# Designing a nanobody against a DUF507 protein

The target is a DUF507 domain-containing protein from Myxococcota.

Target sequence, possibly a single domain: MRLYSSKISTIVEAVNKTLVDAGDLEVSDREEFKRDVESILKEYRRKDRELTDRAKDELERKKLAYSELFKVKRSMADEQDFGIGEEALNWIANQLLELFMQSKFVSEIYADDSVIRKKLKEILRRHMQADEDLDREVRRHLKHLTENTSTFEIEYQKQLELIKRKHGLD

Starting nanobody, numbered sequentially along the chain: EVQLLESGGGEVQPGGSLRLSCAASGFTLGYSGMHWYRQAPGKQREWVSTILSTGSTRYAESVKGRFTISRDNAKNTLYLQMSSLRAEDTAVYYCARLSGIREPRAVWGQGTLVTVKP

This is the structural model for those sequences.
Amino acid sequence: MRLYSSKISTIVEAVNKTLVDAGDLEVSDREEFKRDVESILKEYRRKDRELTDRAKDELERKKLAYSELFKVKRSMADEQDFGIGEEALNWIANQLLELFMQSKFVSEIYADDSVIRKKLKEILRRHMQADEDLDREVRRHLKHLTENTSTFEIEYQKQLELIKRKHGLD
Amino acid sequence: EVQLLESGGGEVQPGGSLRLSCAASGFTLGYSGMHWYRQAPGKQREWVSTILSTGSTRYAESVKGRFTISRDNAKNTLYLQMSSLRAEDTAVYYCARLSGIREPRAVWGQGTLVTVKP
Repeated sequence: MRLYSSKISTIVEAVNKTLVDAGDLEVSDREEFKRDVESILKEYRRKDRELTDRAKDELERKKLAYSELFKVKRSMADEQDFGIGEEALNWIANQLLELFMQSKFVSEIYADDSVIRKKLKEILRRHMQADEDLDREVRRHLKHLTENTSTFEIEYQKQLELIKRKHGLD
Repeated sequence: EVQLLESGGGEVQPGGSLRLSCAASGFTLGYSGMHWYRQAPGKQREWVSTILSTGSTRYAESVKGRFTISRDNAKNTLYLQMSSLRAEDTAVYYCARLSGIREPRAVWGQGTLVTVKP
């Protein structure tokens, strides 16, 4: 589960619609509020990239195969109390809720923390499922090929790049 | 296990300065919002300052311009630089992490006492 830069503005607008327009939050300056929400999403992307780079350095230092990258990155995320994959939703929702409680642009919070958190996680899940959707779409194009072959892997990466461009991802 | 330990409290004259520290273990400060609260005798605990994971800072109106929150990620330590101290700043000061992934409940330090003498 990955946050693409092309999804940031869509998520910001969904947060505004689902929480502010619906009356869960009262804001005094919508553009500043949106900018604050955007900053949290951009910070998640920055931390996620930084952690990936550190995990790659750890693979090299320990002479581990590239196939170990996700396992190493998961271990590092756990030590930092950072969220990747499914836990990304929890991390981002935590930061957004803290932002709402401490922002001078949020004048009132009318809904309970649990309600807001649930709505935030649903918004994030909807817009961060691109990797799963991409994988399914790629596999539909390749269902006549045998998996775990070099032909399959080459064609998978080729189709993945085509489909990413079709959806404006990367 | 997630733990927070405050230090740097003490007695100071009005107009004086102190720097509070909060040593964190079990997580990395830059991955969580961090907060300072205080509780004066006979009062409810009140919010003082916040540094968000982005590095953005917020302050209660009563301390704005006099207190500065910061963090040193290399030392995994949160700071509160207090200046122009007043008698009303006398309180036990607490650092807090209000939410996390592995420990979702709020984690508080034990507190450090700041006394501003009349």

All structures and binding effects described here are computed, not measured.

## CDR2 and CDR3 against a target helix

What does S99Q do in the binder's CDR3?

Result: The modelled interaction gets much weaker. The serine rests against target N94 and hydrogen-bonds to target E98, whereas the mutant cannot be placed reliably. Glutamine may be too long for this space.

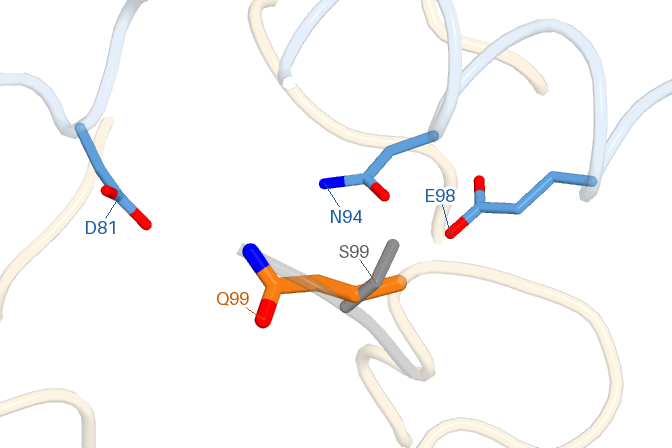
S99Q near target D81, N94 and E98, with the old side chain gray, the new one orange and target residues blue. Dashes in these pictures mark polar contacts in a single prediction; the text goes by what most predictions agree on, which may be fewer bonds.

How does S53A in CDR2 fare?

Result: It is predicted to improve binding and joins the parent sequence. Alanine keeps the contact with target W91 and replaces a hydrogen bond to target Q95 with simple packing. A methyl group may suit the neighbouring aromatic ring better than a hydroxyl does. The gain comes even though binder R102 loses its bonds to target E87 and the F82 backbone.

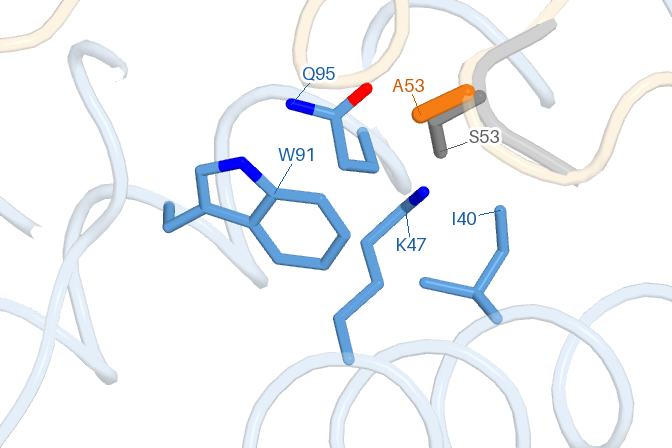
S53A with target I40, K47, W91 and Q95.

What happens next door with L52V?

Result: Predicted binding falls sharply. Leucine lies against target E98 and L99, and with valine no dependable complex emerges. The shorter side chain probably cannot reach across this partly hydrophobic patch.

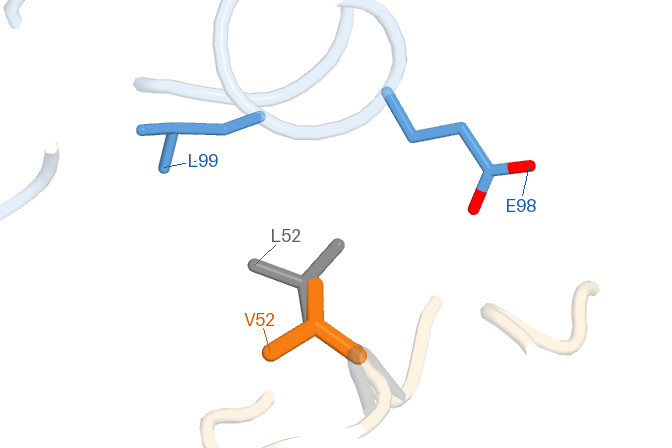
L52V laid onto the parent's pose, beside target E98 and L99.

How does the same exchange work in CDR3, as L98V?

Result: The modelled interaction gets weaker. Valine makes more contact with target E98 than leucine does, but binder S99 loses its hydrogen bond to that residue, and binder I101 loses its backbone bond to target D81. Branching close to the backbone may reshape the loop.

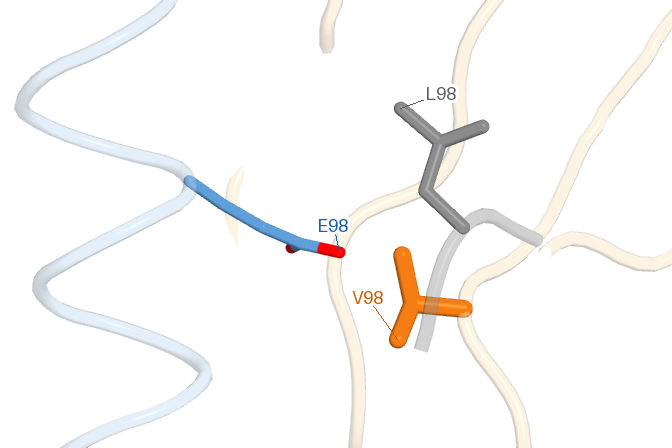
Binder L98V beside target E98.

## The surface facing target E98 and Q102

What is the effect of G33L in CDR1?

Result: It is predicted to impair binding severely. Glycine only grazes target Q95 and E98, and the leucine mutant has no reliable binding arrangement. A residue with little contact may still sit where a side chain has no room.

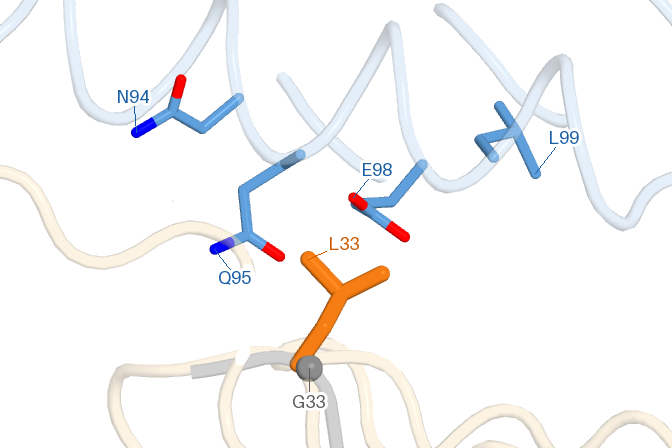
G33L with target N94, Q95, E98 and L99.

What follows from T50N in CDR2?

Result: The modelled interaction becomes far weaker. Threonine sits against target Q102, which asparagine hardly meets. The amide may be a poor replacement for threonine's compact shape.

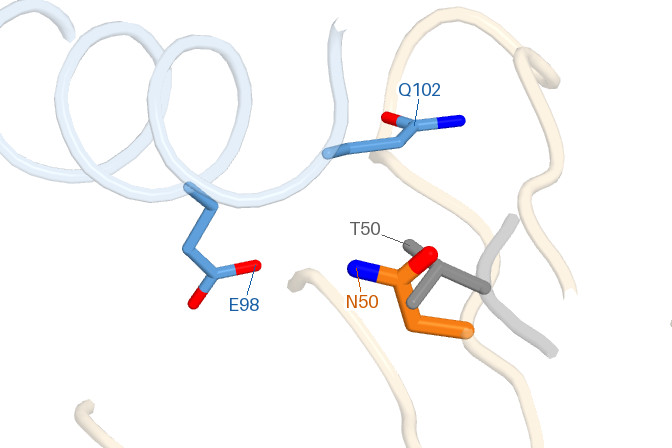
T50N beside target E98 and Q102.

How does the binder respond to G33N?

Result: Predicted binding drops steeply. Asparagine adds hydrogen bonds to target Q95 and E98, but binder L52 loses its contacts with target E98 and L99. The added side chain seems to prop the surfaces apart, costing more than the new bonds repay.

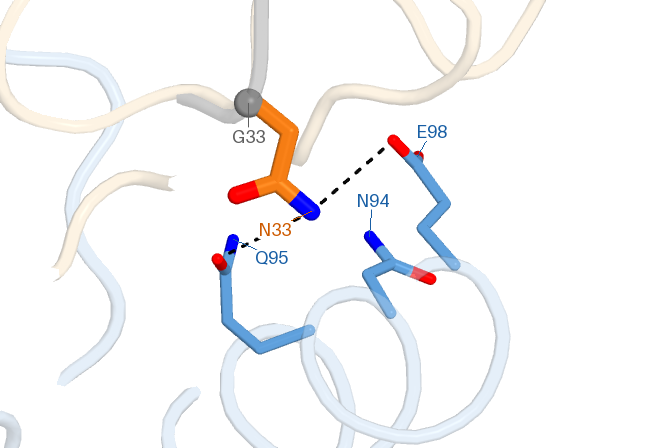
G33N with target N94, Q95 and E98.

What does an aromatic ring do in T50Y?

Result: This mutant is expected to bind much more weakly. It cannot be positioned with confidence, so its contacts are unknown. Tyrosine is plausibly too bulky for the place threonine occupies against target Q102.

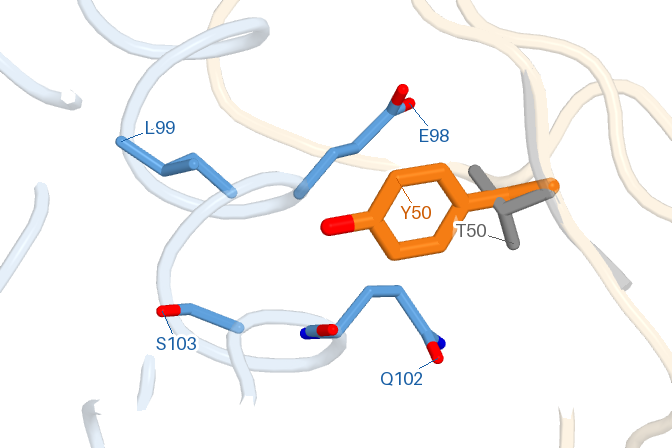
T50Y laid onto the parent's pose, with target E98, L99, Q102 and S103.

How does H35L, at the end of CDR1, perform?

Result: The modelled interaction weakens greatly, and no trustworthy pose is found. Histidine only brushes target E98 and Q102 in the parent sequence, although it hydrogen-bonds to E98 in the starting design. Leucine may leave that carboxylate short of a polar partner.

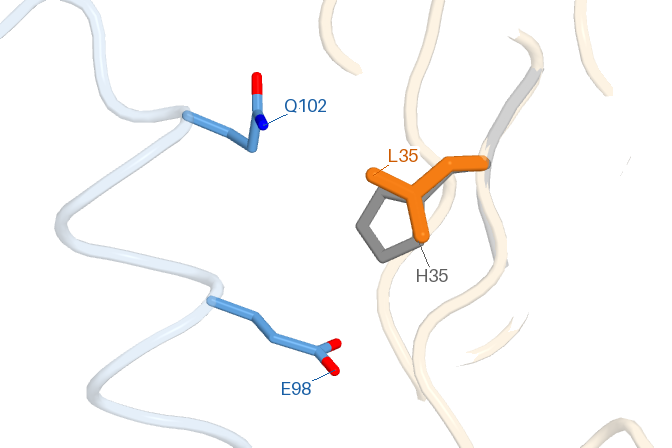
H35L laid onto the parent's pose, beside target E98 and Q102.

## CDR1 and CDR2 across the target helices

What comes of G30R in CDR1?

Result: A large loss of binding is predicted. The glycine backbone hydrogen-bonds to target K47, while the mutant's placement is uncertain. Arginine would bring bulk and positive charge close to that lysine, and it might also change the loop's shape.

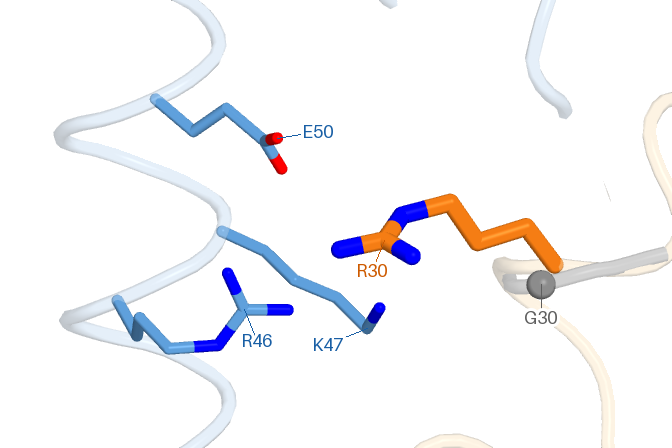
G30R laid onto the parent's pose, with target R46, K47 and E50.

How does histidine fare in T50H?

Result: It is predicted to impair binding. Histidine still contacts target Q102, but binder R58 leaves target D36 and Q102 and approaches the like-charged target K104. Making room for the ring may disturb this neighbour.

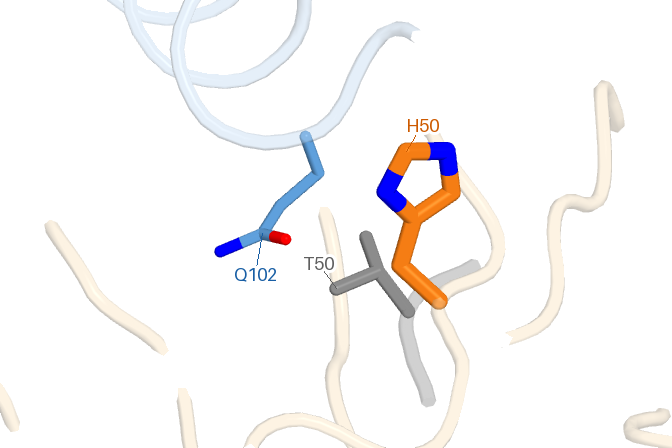
T50H beside target Q102.

What does T54V change in CDR2?

Result: The modelled interaction gets weaker. Both residues lie against target I40 and E43, so the contacts do not explain the loss. Since their shapes are similar, threonine's hydroxyl may simply suit the nearby glutamate better.

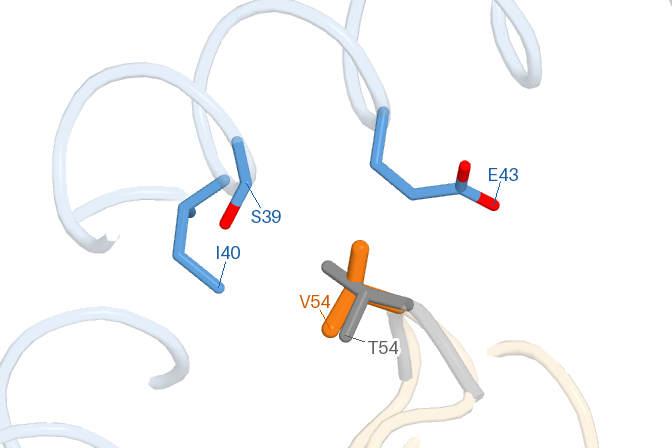
T54V with target S39, I40 and E43.

What happens when G33P puts proline into CDR1?

Result: Predicted binding is much poorer, with no well-defined complex. Proline restricts the backbone and adds bulk near target Q95 and E98. Together with the leucine and asparagine mutants, this suggests that the position needs glycine's small size or backbone freedom.

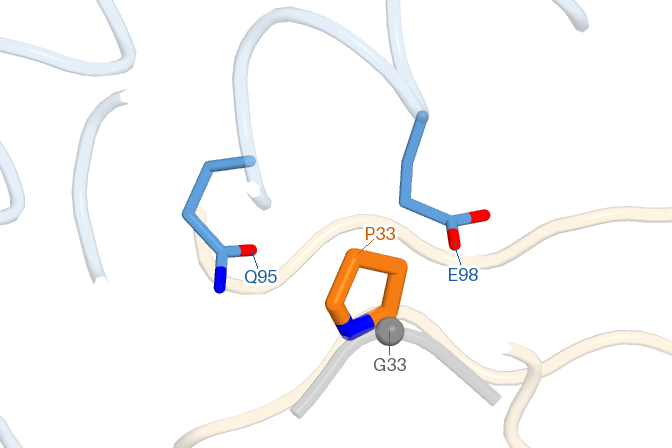
G33P beside target Q95 and E98.

## CDR3 and the patch around target Q102

How does S99D affect CDR3?

Result: The modelled interaction gets far weaker. Serine hydrogen-bonds to target E98, while the aspartate mutant makes backbone hydrogen bonds with target N94 and E98. Its negative charge probably repels E98. Neutral glutamine also does poorly here, so size may matter as well.

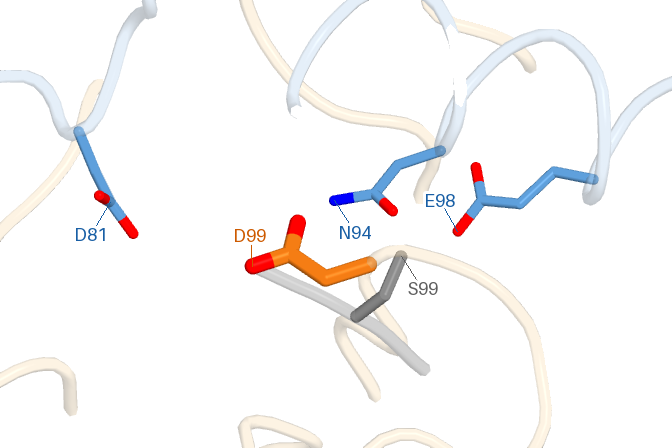
S99D with target D81, N94 and E98.

What is the effect of R58Y in CDR2?

Result: The modelled interaction gets stronger, and R58Y joins S53A in the parent sequence. Tyrosine gives up the salt bridge to target D36 but lies against both target Q102 and S103, and binder H35 regains its hydrogen bond to target E98. A flat ring may cover this surface better than a flexible arginine. Binder A53 loses its contact with target Q95, which suggests that this contact is dispensable.

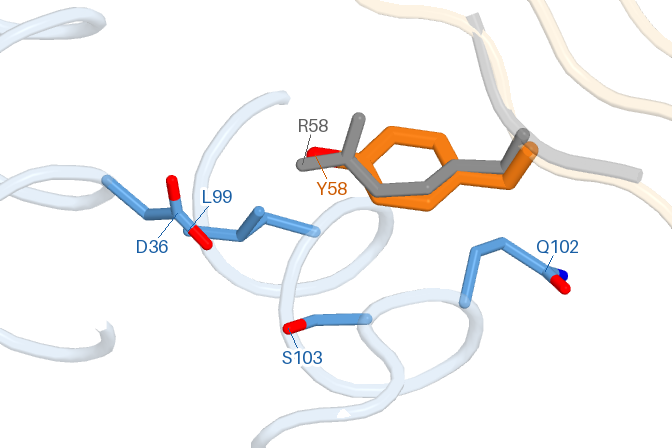
R58Y with target D36, L99, Q102 and S103.

What does the same exchange do in CDR3, as R102Y?

Result: It is predicted to impair binding. Arginine forms a salt bridge with target D78 and a backbone hydrogen bond with target D81. Tyrosine instead hydrogen-bonds to D78 and touches target E87. This acidic patch appears to prefer a positive charge.

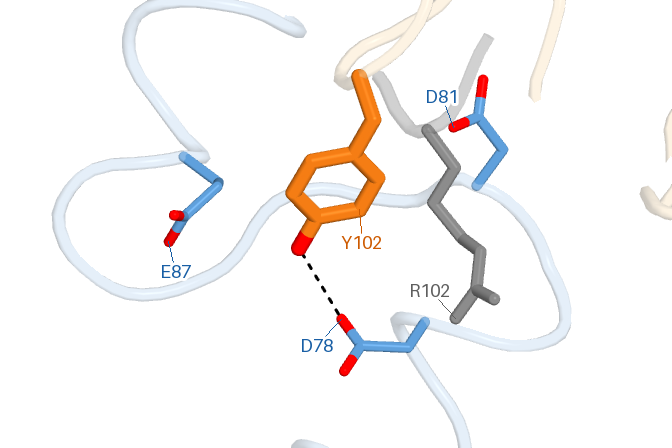
R102Y with target D78, D81 and E87.

How does T50S compare with the parent sequence?

Result: Predicted binding is essentially unchanged, and threonine stays. Serine keeps the contact with target Q102, so the methyl group seems unnecessary. A small hydroxyl-bearing side chain apparently fits better than asparagine, histidine or tyrosine.

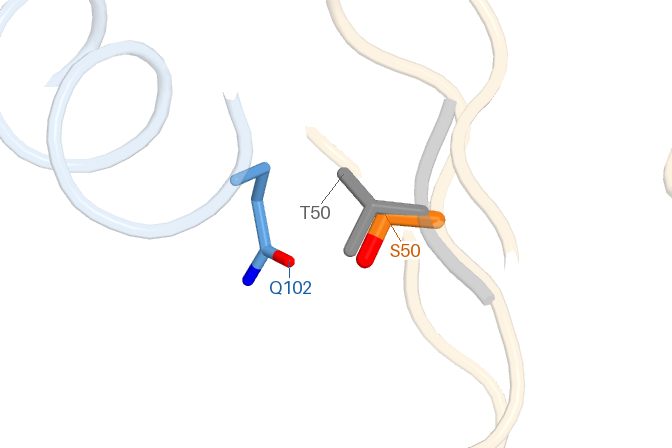
T50S beside target Q102.

What happens with L98I in CDR3?

Result: The modelled interaction becomes much weaker. Neither isomer has much contact with target E98, yet the loop's contacts rearrange. Binder S99 switches its hydrogen bond from target E98 to D81, binder I101 loses its backbone bond to D81, and binder R102 loses packing against target D78. As with valine, branching near the backbone may distort CDR3.

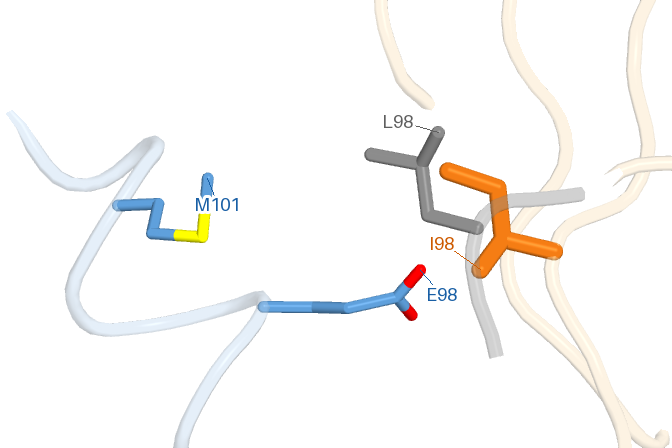
L98I with target E98 and M101.

## The whole interface

The best design carries S53A/R58Y and is predicted to bind much more strongly than the starting nanobody, with a confidently modelled interface.

Final sequence: EVQLLESGGGEVQPGGSLRLSCAASGFTLGYSGMHWYRQAPGKQREWVSTILATGSTYYAESVKGRFTISRDNAKNTLYLQMSSLRAEDTAVYYCARLSGIREPRAVWGQGTLVTVKP

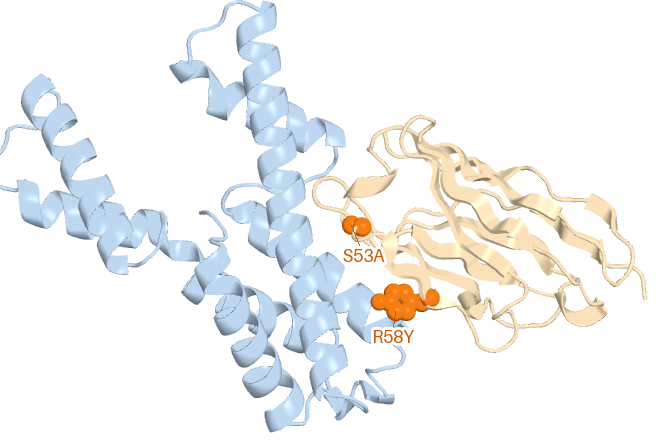
The final complex, with the target pale blue, the binder pale orange and the S53A/R58Y side chains as orange spheres.

Along the target helix bearing W91, E98 and Q102, the predictions favor a close fit built from small binder residues: glycine at 33, threonine or serine at 50, alanine at 53 and serine at 99. Among them, binder L52 supplies hydrophobic reach to target L99, binder H35 offers target E98 a polar partner, and binder Y58 covers target Q102 and S103. On the other helix, they favor binder G30 beside target K47 and the polar binder T54 beside target I40 and E43.

At the acidic patch around target D78 and D81, the predictions favor a positive R102 on the binder, with L98 apparently maintaining the shape of CDR3. Binder T28, Y31, W47, R97 and I101 also contribute to the modelled interface, although no substitution tests them.

The changes to avoid, by these predictions, are larger side chains at binder positions 30, 33, 50 and 99, branching near the backbone at 52 or 98, nonpolar replacements at 35 or 54, and loss of the charge at 102.